Substitutions in an antibody against a glyoxalase-family enzyme

The starting design was an antibody Fv seated against the loops and strands of a catechol 2,3-dioxygenase-like lactoylglutathione lyase family enzyme from Betaproteobacteria. Every structure and effect described here was computed, and none was measured.

Target: MNPLSASSVTCMLPVKDLDRARRFYEDALGLEPLGAKPDGKFIYRCGGTELALFPKPEGTKAEHTAVSFRVDHISESVAALKKRGVRFADYDFPGLKTVEHVCVLGSEKAAWFEDPEGNILCLHEDIA

Starting design: VH: QVQLQESGPGLVAPSQSLSITCTVSGFSLTYGIVNWVRQPPGKGLEWLGMILWADYTGYNSALKSRLSISKDNSKSQVFLKMNSLHTDDTARYYCARGKPSYIDYWGQGTTLTVSS VL: DIVLTQSPASLSASVGETVTITCRASGNTDNYLAWYQQKQGKSPQLLVYYDSILADGVPSRFSGSGSGTQYSLKINSLQPEDFGSYYCQHKLLNPFTFGGGTKLEIK

Co-folded model of the target and the binder:
Amino acid sequence: MNPLSASSVTCMLPVKDLDRARRFYEDALGLEPLGAKPDGKFIYRCGGTELALFPKPEGTKAEHTAVSFRVDHISESVAALKKRGVRFADYDFPGLKTVEHVCVLGSEKAAWFEDPEGNILCLHEDIA
Amino acid sequence: QVQLQESGPGLVAPSQSLSITCTVSGFSLTYGIVNWVRQPPGKGLEWLGMILWADYTGYNSALKSRLSISKDNSKSQVFLKMNSLHTDDTARYYCARGKPSYIDYWGQGTTLTVSS
Amino acid sequence: DIVLTQSPASLSASVGETVTITCRASGNTDNYLAWYQQKQGKSPQLLVYYDSILADGVPSRFSGSGSGTQYSLKINSLQPEDFGSYYCQHKLLNPFTFGGGTKLEIK
């Protein structure tokens, strides 16, 4: 028996301003809203899983990537999100360089951005 | 609760080297971003460099040949070293915690005077 | 590299007035703009990030706006504690770039 192998995951993200966050996740990222829960969190469908925003006045203390979205064609996804107002981080450090916002990290391509709430987000594409 | 505190030599002669220590608390230095910024007397802010996770470092291109930034995660310390000091390097030096696109917490700064 | 030009370099205004400080990038940027306030003798403090979002504890009389190459910081109903220097900042590629600053003096 594999207790959680068939279970879906809900990604939980703290937000300072839920209305501001919803505009980003709905209008910029294009996520499908599933609605509010009685405890005040707001849920999106995201592929075969869910992403939940919950109000937290102090926001996130996380310094790391909170969520990474797997995409098939990262350069196309970057271009589409830029057109919707998303701004990507660029790096030109030894061992960490982005070209057109995309870097290659071994077995994957990655592109980083931020939501308006301080969460660090990523797109990744697996390299076959 | 995020705090940064700079400690440096105060006065250094020209051509010598500077070493400033930034001691941090209230956040993870392992994953956190720390910037160094200076401000000459009566002038604006000048970004010097930053250190990221996995010790990636970036520097102001005009000063890059003279700067070195490193950290010790176990001591919660970030270090700025600058070689071949000029009197024009006289400034208040800040360490500051950042996010990818902005700086949210600043230290009090420490004054460096470069004078013979 | 991209240069941030703030204007005016200095200005004087009376308590209760509304002022606007501008920040212009010399070329197109794909990054967020931040604003910092520095009171005399103090460290800078974050005022606005992500172009228009107020940092915690910043009064609503402050607002940031703009996009592309043109950005503004607006202060409605100036208060005595608002005097000091204001700096805009972009992250461009690796380095953070600051504008030259604007000194705001209260009459």

Numbering runs sequentially along each chain. HC and LC mark the antibody's heavy and light chains, and unmarked residues belong to the target.

HC Met50, Leu52, Trp53 and Tyr56 covered a hydrophobic loop patch of Tyr91, Phe93 and Leu96. CDR-H3 met the strand residues Glu114 and Ile120, while HC Arg97 paired with Glu63. LC Asp30, Asp51 and Asp56 formed salt bridges with Lys82, Arg87 and Lys16, respectively. Each candidate was built on, and compared with, the best design so far, called the parent.

1. The first candidate carried HC Thr57→Ala + HC Lys99→Arg + HC Ser101→Asn + LC Asp51→Ala. HC Thr57 had grazed Phe93, HC Lys99 had lain near Glu114, HC Ser101 had hydrogen-bonded to Glu114, and LC Asp51 had paired with Arg87. The set was predicted to weaken binding greatly. No reliable pose emerged, so the loss could not be traced to any contact.

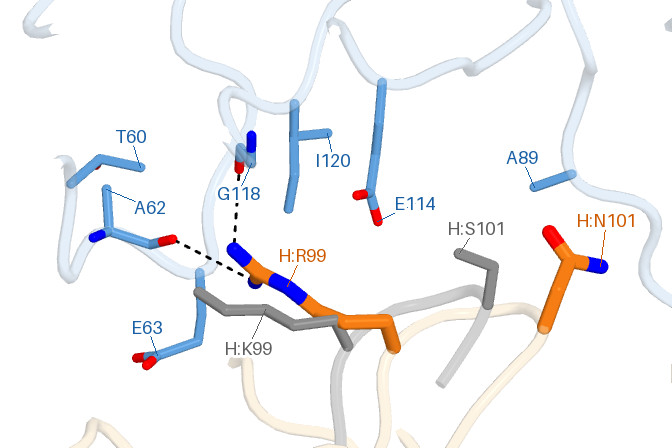
HC Lys99→Arg and HC Ser101→Asn near Glu63, Glu114 and Gly118, with old side chains gray, new ones orange and target residues blue. These views use one predicted model apiece and draw its polar contacts as dashes; the text goes by what most predictions agree on, which may be fewer bonds.

2. Next came HC Leu52→Met + HC Trp53→Phe + HC Thr57→Ala + LC Asp51→Ala. In CDR-H2, HC Leu52 had rested on Tyr91 and Phe93, and HC Trp53 on Leu96. This was a far poorer predicted binder. Its placement was uncertain, though swapping branched leucine for flexible methionine may have loosened the fit on the aromatic rings.

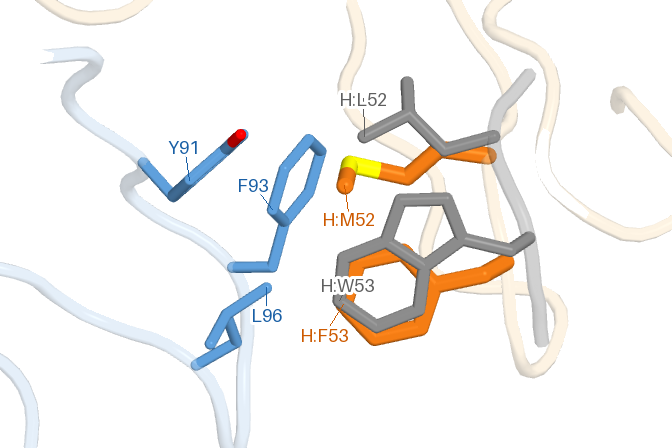
HC Leu52→Met and HC Trp53→Phe beside Tyr91, Phe93 and Leu96.

3. In HC Pro100→Leu + HC Ser101→Asn + LC Asn31→Gly, the proline had lain against Glu114 and Ile120, the serine had bonded to Glu114, and the LC asparagine had made a backbone hydrogen bond with Arg87. The candidate was predicted to bind more tightly and became the parent. HC Leu100 reached additionally to Ala89, Trp112 and Phe113, and made a backbone hydrogen bond to Glu114. HC Asn101 only brushed Glu114, while LC Gly31 kept the Arg87 bond. Leucine offers more nonpolar reach than proline and frees a backbone NH, a plausible but unisolated source of the gain.

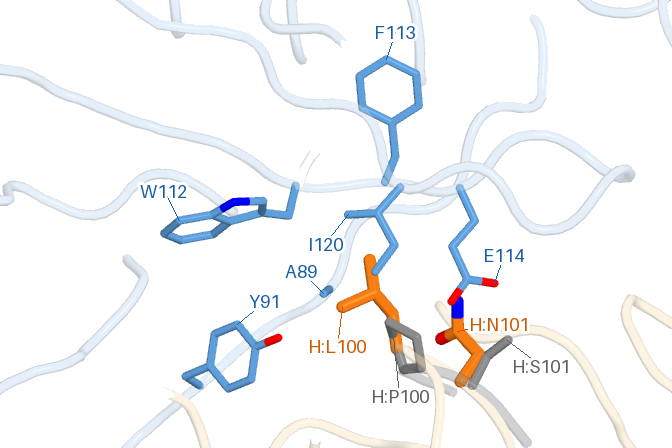
HC Pro100→Leu and HC Ser101→Asn with Ala89, Trp112, Glu114 and Ile120.

4. This candidate combined HC Tyr56→Arg + HC Gly98→Ala + HC Ile103→Val + LC Leu93→Tyr. HC Tyr56 had covered Gly95 and Leu96, and LC Leu93 had lain along Asp90 to Asp92; the other two had no lasting contact. Binding was predicted to weaken. HC Arg56 retained only Leu96, and LC Tyr93 lost Asp92, so reduced coverage of the loop may have been the cost.

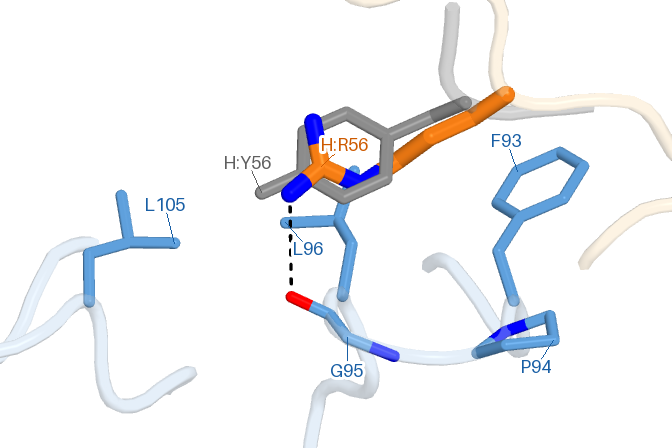
HC Tyr56→Arg beside Phe93, Gly95 and Leu96.

5. The substitutions were HC Gly32→Asn + HC Arg97→Asn + LC Asp51→Tyr + LC Asp56→Glu. The glycine had just reached Glu63, and the other three had formed salt bridges with Glu63, Arg87 and Lys16. The model predicted much weaker binding and offered no dependable pose. Short, neutral asparagine could not reproduce the HC Arg97 charge pair, which was one possible cause.

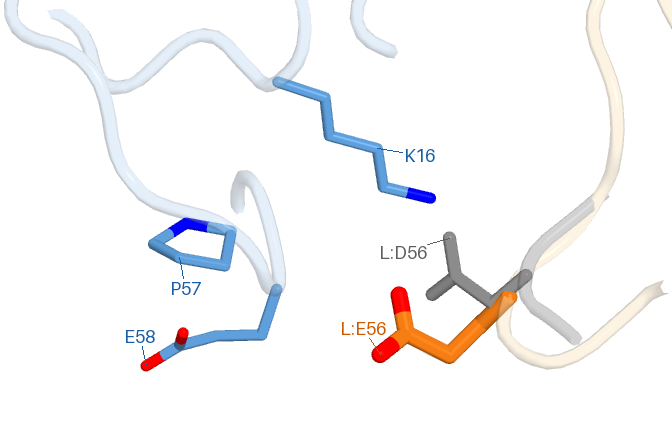
LC Asp56→Glu near Lys16, Pro57 and Glu58.

6. HC Trp53→Arg + HC Arg97→Tyr + LC Tyr49→Arg + LC Leu93→Tyr altered contacts with Tyr91 and Trp112, with Glu63, with Lys16 and Pro116 (both faint), and with Asp90 to Asp92, respectively. Binding was predicted to weaken sharply. Again the complex could not be placed reliably. Removing the partner of Glu63 and putting a charge on an aromatic patch were both suspects.

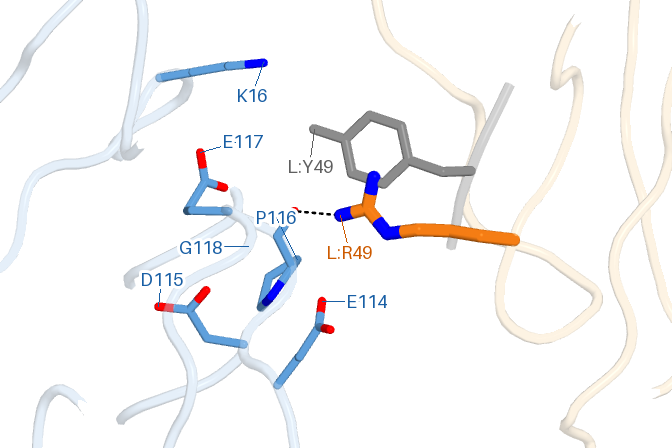
LC Tyr49→Arg near Lys16, Pro116 and Glu117.

7. LC Leu92→Tyr stood alone, at a CDR-L3 position with no persistent target contact. It gave a better predicted binder and was carried forward. The tyrosine also stayed clear of the target, but HC Lys99 gained a hydrogen bond to the Gly118 backbone. That bond had also appeared in candidate 4, so the contacts did not fully explain the gain.

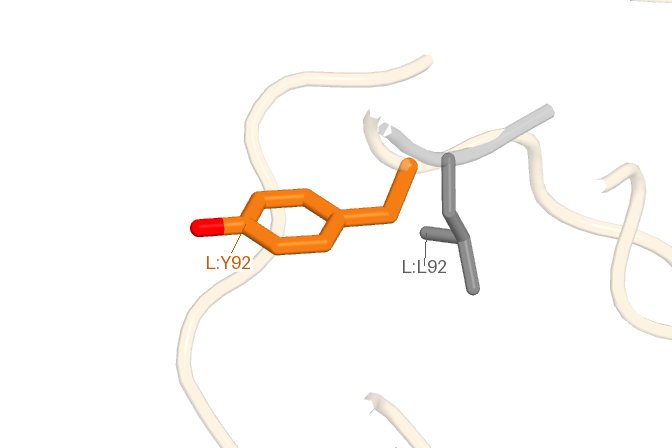
LC Leu92→Tyr, with no target residue close enough to draw.

8. With HC Trp53→Phe + HC Lys99→Gly + LC Leu33→Val, the tryptophan had rested on Tyr91 and Trp112, the lysine had bonded to the Gly118 backbone, and the leucine had been out of contact. The result was a poorer predicted binder. HC Phe53 merely skimmed Trp112, and HC Gly99 lost the Gly118 bond. New hydrogen bonds to Glu114 from HC Tyr102 and LC Tyr50 apparently did not make up for the losses.

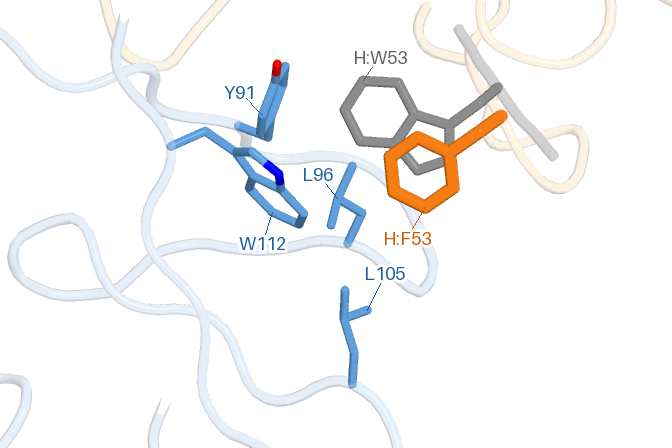
HC Trp53→Phe among Tyr91, Leu96 and Trp112.

9. Then came HC Gly32→Tyr + HC Lys99→Ile + HC Asn101→Phe + LC Leu93→Asn. The glycine had grazed Glu63, the lysine had bonded to Gly118, the asparagine had brushed Arg87, Ala89 and Glu114, and the leucine had rested on Asp90. This candidate was predicted to bind far more weakly. HC Tyr32 now pressed on Glu63, and HC Phe101 on Phe88, Ala89 and Glu114. However, the HC Arg97 salt bridge, the HC Leu100 backbone bond and the Gly118 bond all disappeared. The added bulk seemed to have displaced polar anchors.

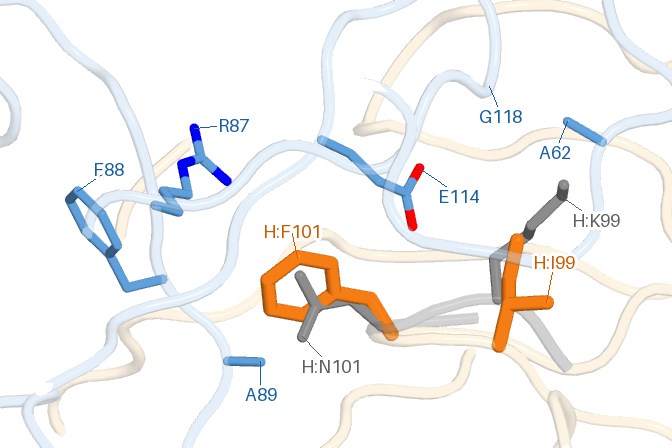
HC Asn101→Phe and HC Lys99→Ile near Phe88, Ala89, Glu114 and Gly118.

10. HC Ser28→Tyr + HC Thr57→Gly + HC Gly58→Arg + HC Lys99→Glu replaced a light touch on Glu63, two on Phe93, and the Gly118 bond. The combination was predicted to weaken binding severely. The antibody adopted a different pose, with HC Arg58 pairing with Glu26 and Asp27, and HC Glu99 against Lys83. An acid near Glu63 and Glu114, or a long side chain beside Phe93, may have made the original site unfavorable.

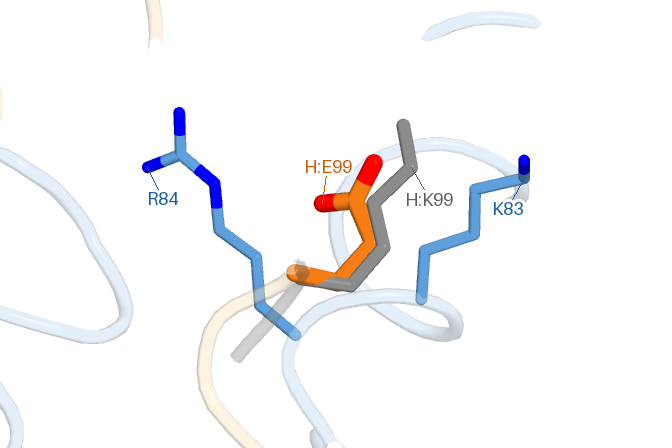
HC Lys99→Glu near Lys83 and Arg84, with the parent overlaid on the candidate's pose.

11. The next set was HC Trp53→Phe + HC Gly58→Ala + LC Ile53→Leu + LC Leu93→Tyr. These positions had met Tyr91 and Trp112, Phe93 (faintly), Arg20 and Pro116, and Asp90, respectively. A much poorer predicted binder resulted. HC Phe53 moved to Leu96, HC Ala58 pressed on Phe93, and LC Tyr93 added Tyr91. LC Leu53 lost contact and the Gly118 bond vanished, suggesting a shifted fit with several possible causes.

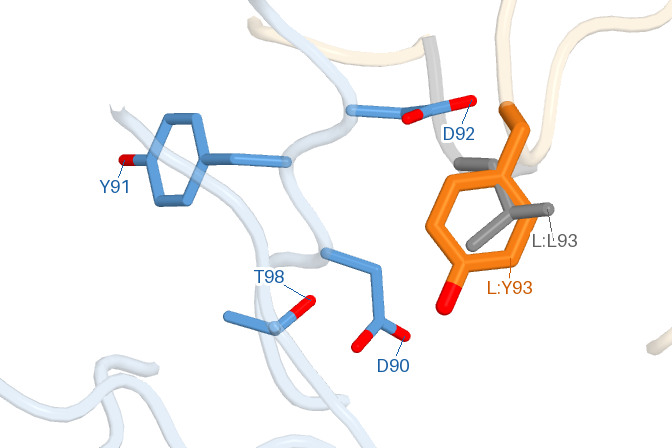
LC Leu93→Tyr beside Asp90, Tyr91 and Asp92.

12. HC Gly58→Ala was then tried alone, where the glycine had only grazed Phe93. The single methyl group was predicted to weaken binding greatly. Alanine made firmer contact with Phe93, yet HC Trp53 lost Trp112, HC Lys99 lost Gly118, and HC Leu100 lost Ile120. There was probably no room for a side chain here, so one new contact disturbed others across the interface. This could also have accounted for much of candidate 11's loss.

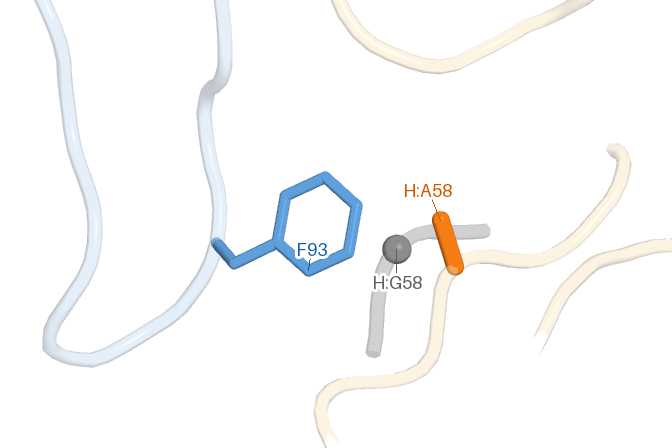
HC Gly58→Ala next to Phe93.

13. In HC Thr57→Tyr + LC Tyr49→Asn + LC Leu93→Phe, the threonine had skimmed Phe93 and Pro94, the framework tyrosine had bonded to the Pro116 backbone, and the leucine had lain on Asp90. The candidate was predicted to bind more weakly. HC Tyr57 settled on Pro94, LC Phe93 kept Asp90, and HC Lys99 switched from Gly118 to Ala62. LC Asn49 lost contact, presumably being too short, which may have contributed.

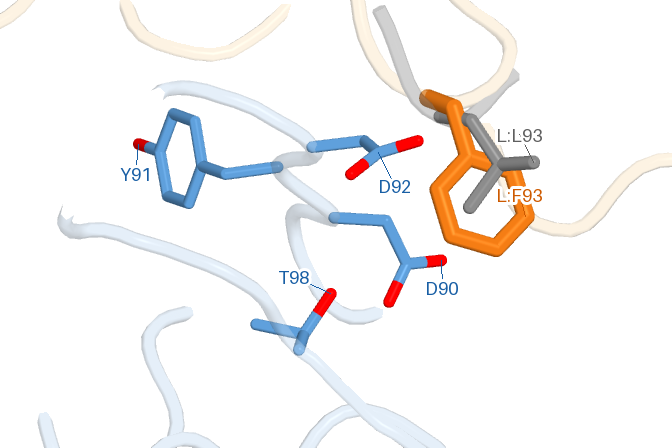
LC Leu93→Phe beside Asp90, Tyr91 and Asp92.

14. Another candidate carried HC Ser28→Arg + HC Leu100→Tyr + LC Tyr32→Met + LC Tyr50→Asn. The serine had brushed Glu63, and the leucine had nestled between Ala89, Trp112 and Ile120. LC Tyr32 and LC Tyr50 had bonded to the backbones of Arg87 and Glu114. Predicted binding was far weaker, with no trustworthy pose. A ring may have overfilled the leucine's site, while both LC tyrosines gave up their combined packing and hydrogen bonding.

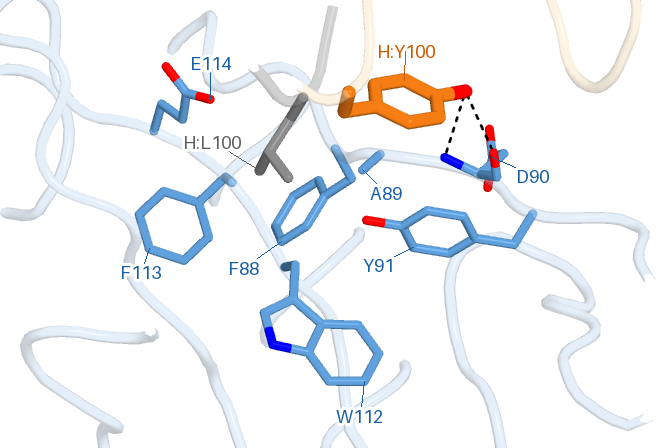
HC Leu100→Tyr among Ala89, Trp112, Phe113 and Glu114.

15. HC Ala54→Lys + HC Thr57→Ala + HC Lys99→Arg + LC Thr29→Ile changed two positions out of contact, along with the HC threonine near Phe93 and the lysine bonded to Gly118. The set was predicted to strengthen binding and became the parent. HC Arg99 kept the Gly118 bond and added a salt bridge to Glu114. HC Tyr102 also bonded to Glu114, and HC Asn101 to the Phe88 backbone, although HC Leu100 and LC Gly31 lost their backbone bonds. Arginine's broad guanidinium group can serve several acceptors at once and probably helped here, though it had not rescued candidate 1.

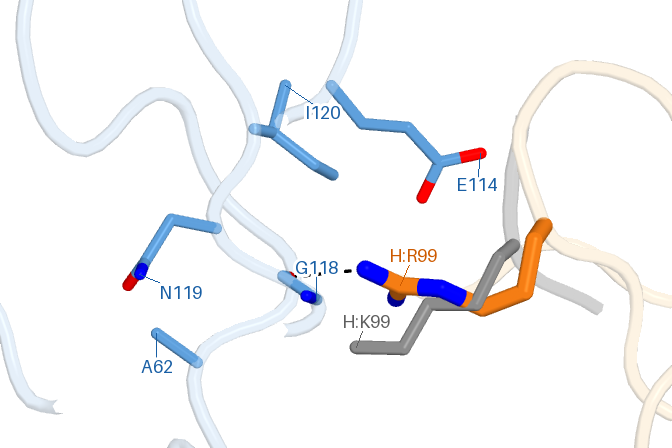
HC Lys99→Arg near Glu114, Gly118 and Ile120.

16. In HC Trp53→Phe + LC Asp51→Ala + LC Pro95→Thr + LC Phe96→Trp, the tryptophan had touched Leu96 and Trp112, the aspartate had paired with Arg87, and the CDR-L3 pair had been out of contact. This was a better predicted binder and was kept. HC Phe53 retained only Leu96, the Arg87 salt bridge was gone, and the CDR-L3 pair remained clear of the target. Elsewhere, HC Tyr56 bonded to the Pro94 backbone, LC Asp56 paired with Arg20, and LC Leu93 rested on Asp90. The benefit was presumably indirect, and since the first two substitutions had also appeared in poorer candidates, context seemed to matter.

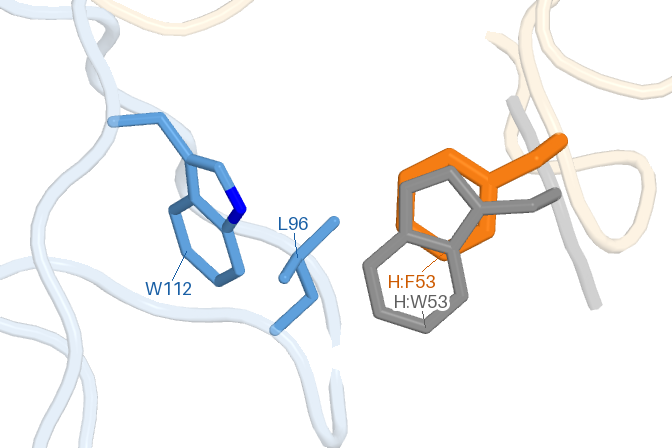
HC Trp53→Phe beside Leu96 and Trp112.

The best design overall was candidate 16, which accumulated the substitutions of candidates 3, 7, 15 and 16. It was predicted to bind far more tightly than the starting design, with a confidently modelled interface.

Final design: VH: QVQLQESGPGLVAPSQSLSITCTVSGFSLTYGIVNWVRQPPGKGLEWLGMILFKDYAGYNSALKSRLSISKDNSKSQVFLKMNSLHTDDTARYYCARGRLNYIDYWGQGTTLTVSS VL: DIVLTQSPASLSASVGETVTITCRASGNIDGYLAWYQQKQGKSPQLLVYYASILADGVPSRFSGSGSGTQYSLKINSLQPEDFGSYYCQHKYLNTWTFGGGTKLEIK

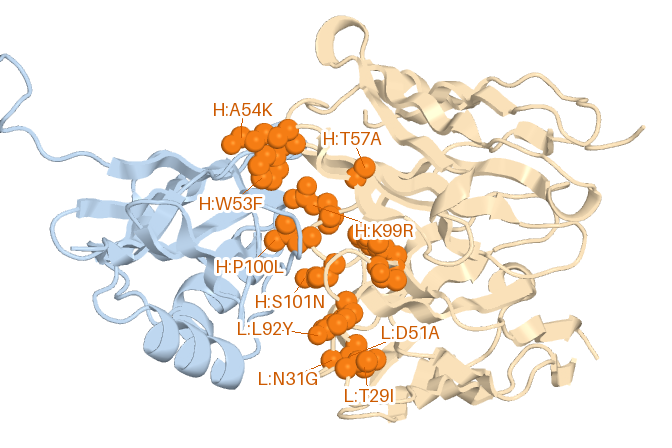
The final complex, with the target pale blue, the binder pale orange and side chains that differ from the start as orange spheres.

The predictions favored basic side chains facing Glu63 and Glu114, supplied by HC Arg97 and HC Arg99, with HC Tyr102 and LC Tyr50 also bonding to Glu114. Beside them, they favored leucine at HC 100 against Ala89, Phe113 and Ile120. The Tyr91, Phe93 and Leu96 patch suited nonpolar and aromatic cover from HC Met50, Leu52, Phe53 and Tyr56. LC Tyr32, Leu93 and Asn94 followed the loop from Arg87 to Phe93, and acidic LC Asp56 met Lys16 and Arg20. The salt bridge to Arg87 was dispensable in the final setting.

The clearest thing to avoid was a side chain at HC 58, where the predictions favored glycine. Less certainly, because these substitutions came in groups, they disfavored replacing HC Arg97 or LC Leu93, removing the positive charge at HC 99, putting rings at HC 32, 100 or 101, and bringing arginine onto the hydrophobic patch.